# Designing a minibinder against ribonuclease VapC

The target was ribonuclease VapC from Neisseriaceae.

Target sequence: MKYLLDTNTISHIFKKNPIATAHLVNQPREHIAVSSVAFAEICYGLAKKPEATTLQRTAQLFFQQVQILPFNQDIAQSYGTFRAHLEKTGKNLSPLDMMIAAHADSLGLILVSNDQAFHQIDGLQVVDWTIAV

Starting binder sequence: MTAEEIAKKVVELYKEGRFEEVFEILRKNRNKLPEIAKYLVKEAGKYIDADPDEENEGSILLELPLVLFFVKSLGGNDEEEIEKLIEIMRQPR

All structures and binding outcomes here were predicted by computation, and none was measured.

## Helix 3 and the neighboring loops

The first candidate changed F to L at position 69, in binder helix 3, where the phenylalanine lay against target L24, V25, R29, I32, Q65 and V66. Computed binding went up, and this candidate became the reference, the design on which further changes were made. Leucine kept only L24 and V25. A smaller hydrophobic side chain may have fitted more comfortably, despite touching less of the target.

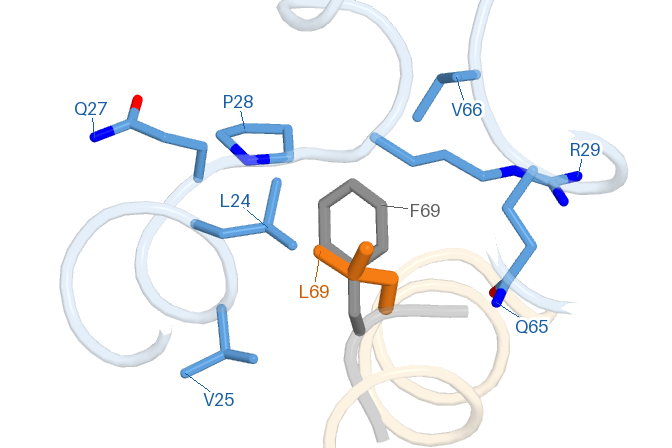
F to L at binder position 69, with the old side chain gray, the new one orange, and target residues including L24, V25 and R29 blue. Here and below, any dashes link polar atoms that lie close in one sampled model; some don't hold up in repeat predictions, and the text doesn't count them.

Two loop changes followed: I to E at position 48, which rested on target N17, and L to K at position 74, which had no lasting target contact. Predicted affinity was much higher, and both entered the reference. E48 hydrogen-bonded to N17 and reached target K16, while K74 grazed target E30. Polar side chains plausibly suited these polar surroundings, though neither change was tested alone.

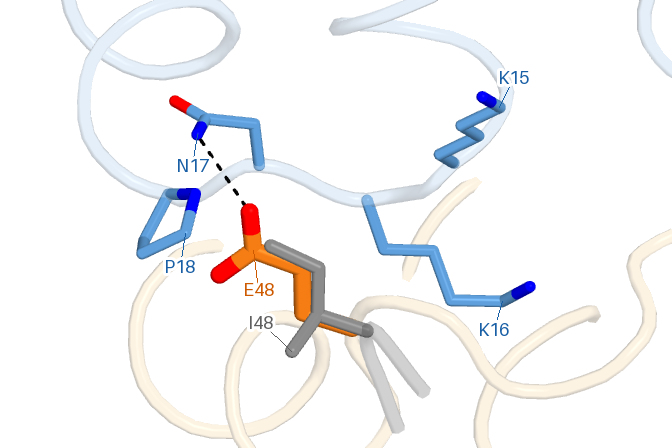
I to E at position 48, beside target K16 and N17.

Binder E63 formed a salt bridge with target R57 and lay against L61. Changing E to D at position 63 left computed binding about level, so the reference stayed. Aspartate kept both partners and added a hydrogen bond to target T58, suggesting that a shorter acid could do the same job.

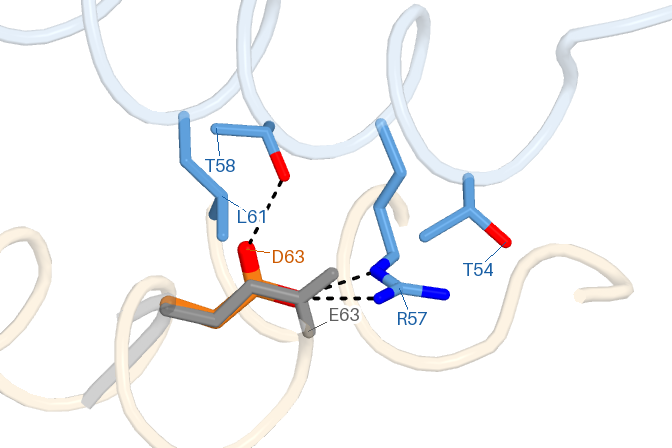
E to D at position 63, with target R57, T58 and L61.

## The flanking helices, 2 and 4

In helix 4, a candidate changed I to Y at position 88, where isoleucine sat among target R57, Q60, L61 and Q64. Predicted affinity was lower. Tyrosine kept Q60 and hydrogen-bonded to R57 through a backbone group, but lost L61 and Q64. The salt bridges from binder D53 to target K49 and binder E55 to target R57 also disappeared, so the bulky ring may have shifted the binder.

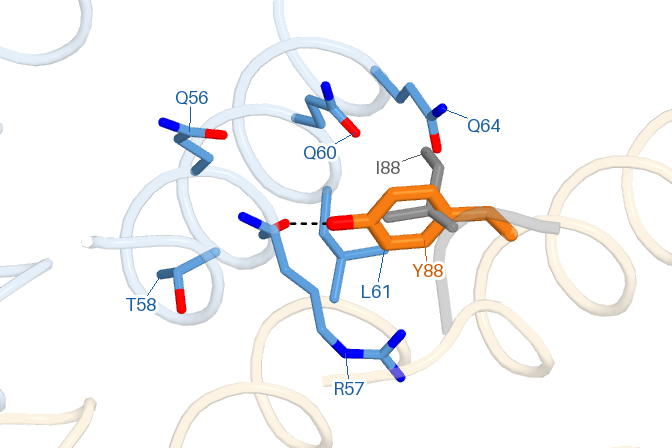
I to Y at position 88, among target R57, Q60, L61 and Q64.

Next came A to K at position 44 and S to T at position 59. Both original residues skimmed target K16, and the serine also brushed T54. Computed binding went down sharply. K44 hydrogen-bonded to target T21 and the I13 backbone, and T59 met T54, while binder E48 lost K16. Crowding or added positive charge near K16 may have outweighed the new bonds.

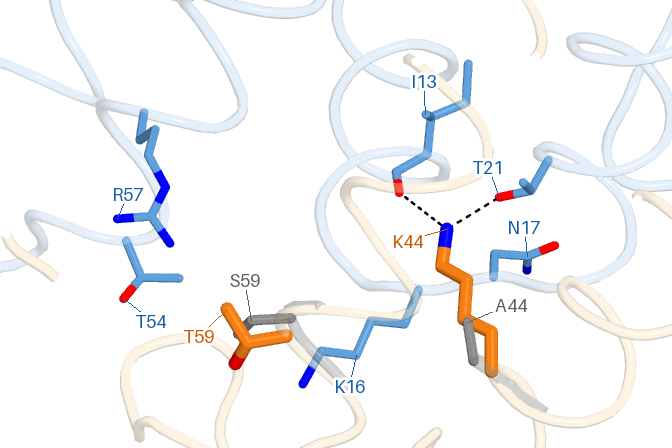
A to K at position 44 and S to T at position 59, with target I13, K16, T21 and T54.

Binder V41, in helix 2, nestled against target P18, T21, A22 and V25. With V to M at position 41, predicted affinity was much lower. Methionine retained only T21 and A22, and binder A37 lost V25. This patch probably suited a compact, branched side chain better than a long, flexible one.

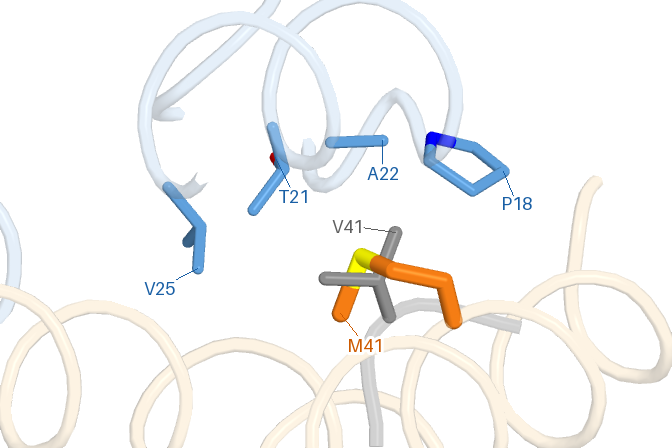
V to M at position 41, facing target P18, T21, A22 and V25.

Another candidate combined K to I at position 72 with I to Q at position 88. The lysine had hydrogen-bonded to the target backbone at V25 and Q27, and I88 had spanned target R57, Q60, L61 and Q64. Computed binding fell steeply. I72, whose side chain cannot donate hydrogen bonds, merely brushed V25. Q88 bonded to R57 and Q60 but, like tyrosine, lost L61 and Q64, and the binder's D53 and E55 salt bridges broke again. Either change could have been responsible.

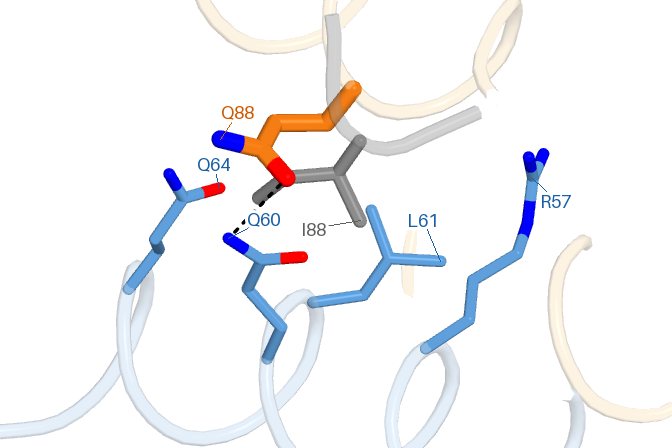
I to Q at position 88, with target R57, Q60, L61 and Q64.

## Around target R29 and R57

Binder E55 hydrogen-bonded to target T54 and paired with R57, while binder L69 rested on target L24. Changing E to Q at position 55 and L to Q at position 69 lowered predicted affinity. Q55 scarcely reached T54, and Q69 touched target V25 and bonded to the Q27 backbone, which binder K72 released. The cost may have come from losing a charge pair, a hydrophobic contact or both.

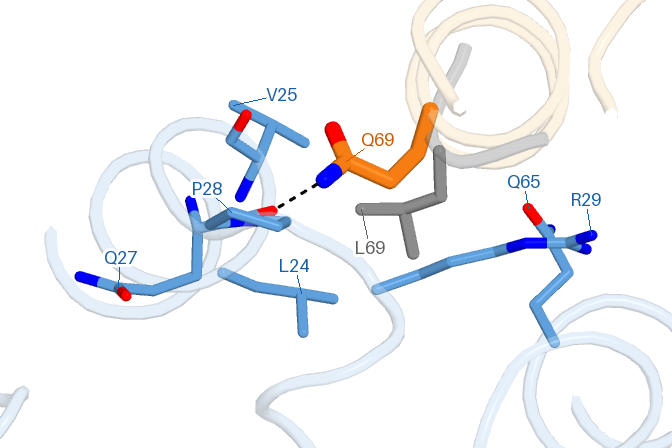
L to Q at position 69, near target L24, V25 and Q27.

In the loops, N to S at position 56 accompanied S to A at position 73. The asparagine had grazed target K16, and the serine had leaned on target R29. Computed binding went down. S56 had no steady partner and A73 still touched R29, so the contacts offered little explanation.

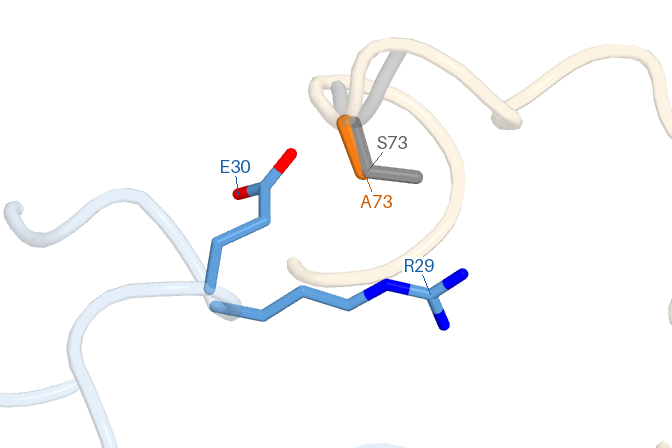
S to A at position 73, beside target R29 and E30.

The next pair was F to Q at position 70, which had a backbone hydrogen bond with target Q65, and E to W at position 81, which had a salt bridge with target R29. Predicted affinity came out lower. Q70 kept its bond and added one to R29, while W81 lay against R29 and Q64. These gains may not have repaid the lost salt bridges at binder positions 81 and 55.

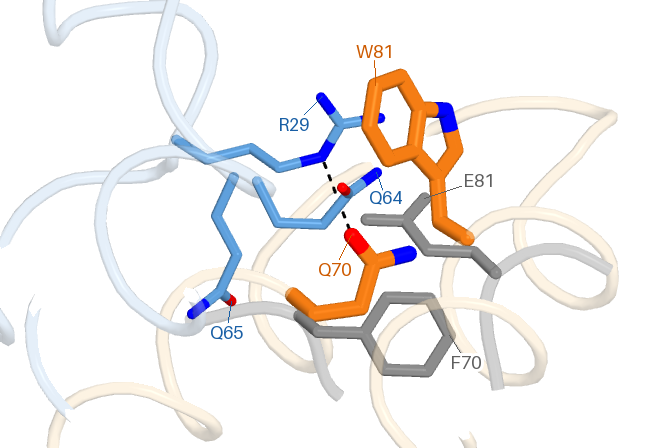
F to Q at position 70 and E to W at position 81, with target R29, Q64 and Q65.

A candidate then changed E to L at position 63, the partner of target R57 and L61, and K to L at position 84, which touched target Q64. Computed binding dropped a long way. The complex could not be modelled reliably, leaving the new contacts unknown. Removing a polar partner for R57 was one possible cause, inseparable here from the change at 84.

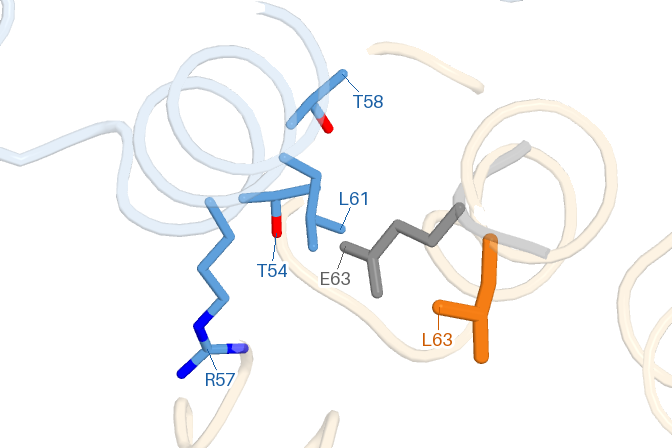
E to L at position 63, with target R57, T58 and L61.

E to W at position 48 was paired with E to Q at position 63. The first glutamate had contacted target K16 and N17, the second R57 and L61. Predicted affinity was essentially unchanged, and neither change was kept. W48 touched both partners without the N17 hydrogen bond, and Q63 traded the salt bridge for a hydrogen bond to target T58. Neither charge appeared indispensable, although extra contacts from binder L62 and M89 may have compensated.

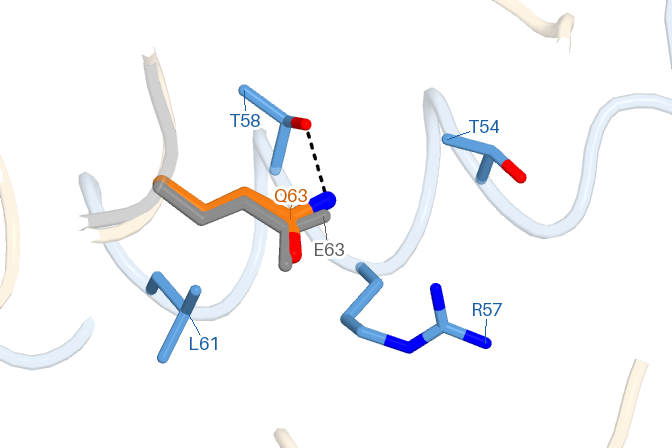
E to Q at position 63, near target R57, T58 and L61.

E to D at position 63, beside target R57 and L61, returned with K to H at position 72, where lysine bonded to the backbone of target V25 and Q27. This time computed binding went down. D63 kept the salt bridge, but H72 lost both hydrogen bonds and rested on target P28. Because D63 alone had been neutral, histidine was the likelier cause, perhaps lacking lysine's reach.

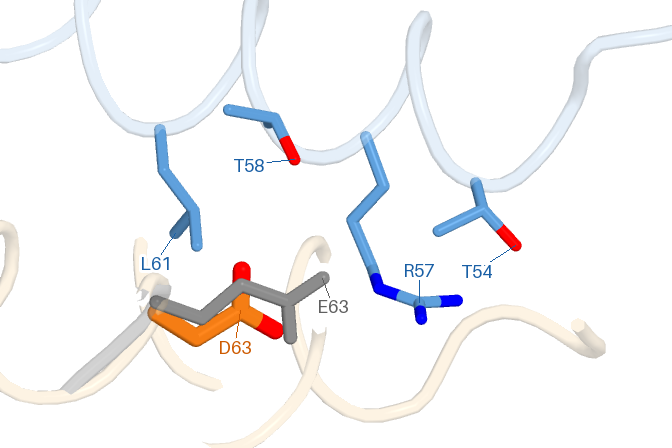
E to D at position 63, facing target R57 and L61.

## Hydrophobic contacts and their margins

Binder L85 lay against target Q64. Changing L to A at position 85 made predicted affinity much lower. Alanine only grazed target L61 and Q64, and the binder's D53 and E55 both lost their salt bridges. Leucine's bulk may have helped seat the whole binder, a larger role than its direct contact suggested.

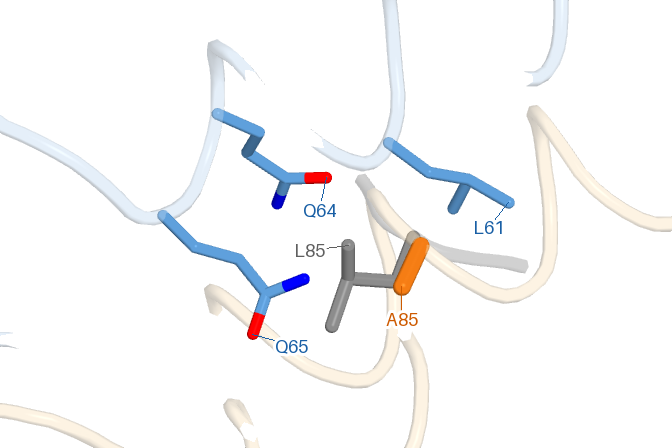
L to A at position 85, with target L61, Q64 and Q65.

The following candidate changed A to V at position 44 and P to D at position 52. The alanine had lightly touched target K16, and the proline target T54 and L55. Computed binding held roughly steady, and the reference was retained. V44 sat more firmly on K16, D52 found no lasting partner, and binder E55 lost its salt bridge. Gains and losses may have cancelled.

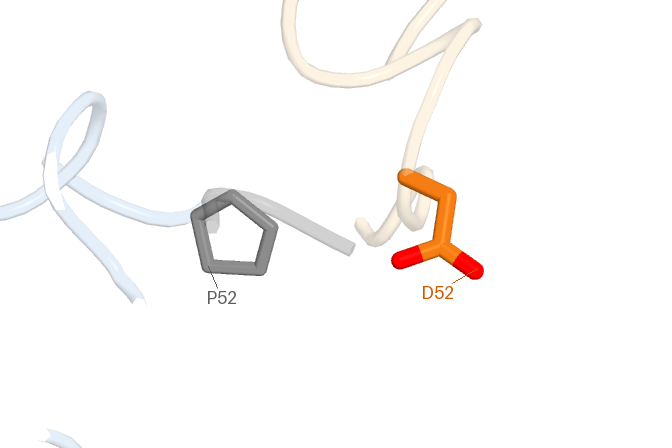
P to D at position 52, with the old binder overlaid on the new pose and no target residue near enough to draw.

L to M at position 66 came with S to D at position 73. The leucine had touched target L61 and F62 and made a backbone hydrogen bond with Q65, while the serine met target R29. Predicted affinity was lower. M66 added target L24 and T58, and D73 formed a salt bridge with R29 but approached the negatively charged target E30. That repulsion, or the lost salt bridges of binder D53 and E55, may have outweighed the gains.

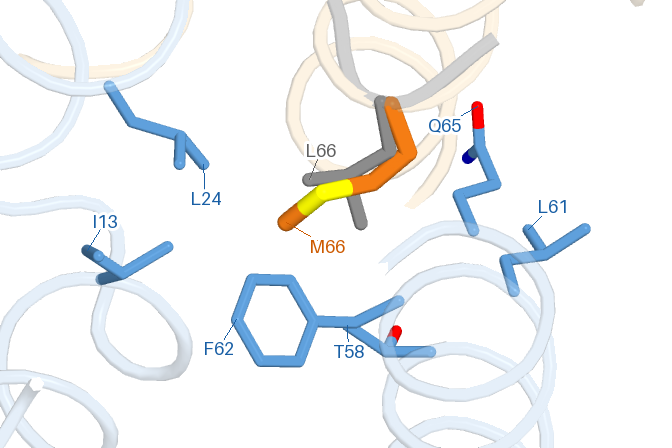
L to M at position 66, among target L24, T58, L61 and F62.

Another pair changed L to Y at position 26, which had no steady target contact, and P to A at position 65, which skimmed target T21 and V25. Computed binding went up, and both joined the reference. Y26 still had no steady partner and A65 only brushed V25, but binder L69, F70 and M89 gained contacts with target R29, Q65 and L61, respectively. Removing proline may have relaxed helix 3, although tyrosine could also have acted through the fold.

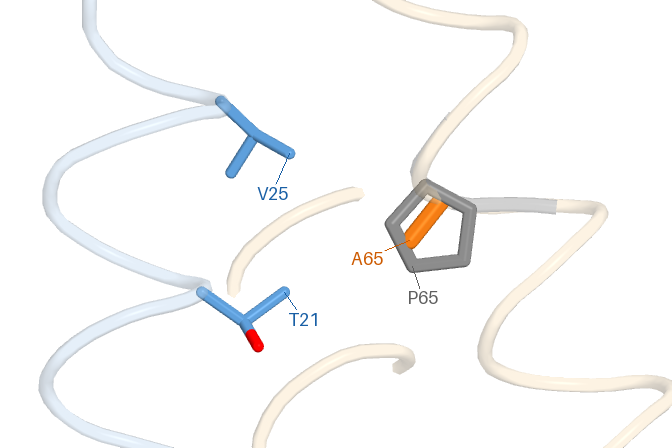
P to A at position 65, near target T21 and V25.

On that reference, G to L at position 58 was combined with L to K at position 69. The glycine had just reached target K16, and the leucine had rested on target L24 and R29. Predicted affinity was far lower. L58 pressed against K16, and K69 bonded to the target backbone at L24 and Q27, while binder E48 lost target N17 and binder V41 lost target T21. Bulk at 58 may have displaced those residues, and positive charge near R29 may have added a penalty.

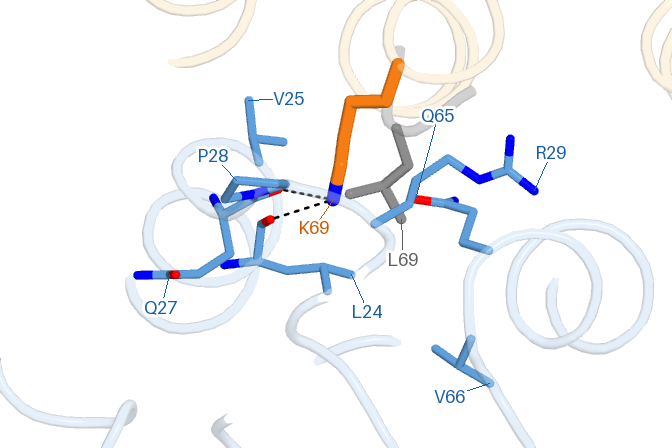
L to K at position 69, with target L24, V25, Q27 and R29.

## The interface as a whole

The best design carried F to L at position 69, I to E at 48, L to K at 74, L to Y at 26 and P to A at 65. Its predicted affinity was much higher than the starting binder's, and its interface was modelled with confidence.

Final binder sequence: MTAEEIAKKVVELYKEGRFEEVFEIYRKNRNKLPEIAKYLVKEAGKYEDADPDEENEGSILLELALVLLFVKSKGGNDEEEIEKLIEIMRQPR

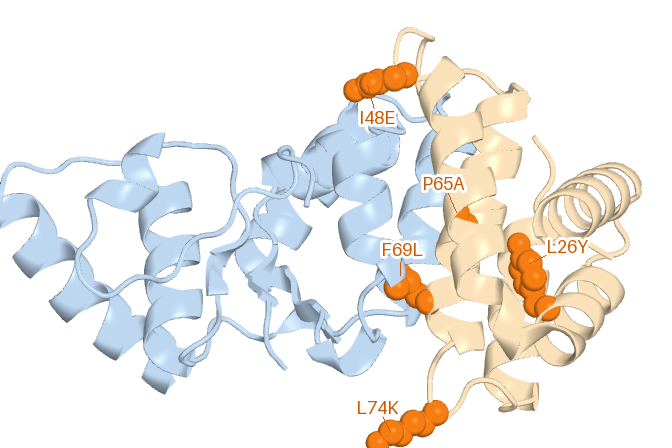
The final complex, with the target pale blue, the binder pale orange, and side chains that differ from the start as orange spheres.

The predictions favored hydrophobic side chains of well-matched size: binder V41 against target P18, T21 and A22, binder L69 against target L24, and binder L85 and I88 along the target helix spanning R57 to Q65. Single changes supported each of these, whereas alanine at 65 was favored only in company with tyrosine at 26.

Around these contacts, the favored design placed binder E48 at target N17 and binder K72 at the backbone of target V25. Its acidic residues faced the target's positive charges: D53 met K49, E55 and E63 met R57, and E81 met R29. Position 63 also tolerated aspartate, or glutamine alongside tryptophan at 48.

The predictions argued against methionine at 41, alanine at 85 and tyrosine at 88. Less certainly, because the changes came in pairs, they also disfavored polar residues at 69, replacing lysine at 72, and lysine at 44 or leucine at 58 near target K16. New hydrogen bonds often failed to raise computed binding when existing contacts were lost along the way.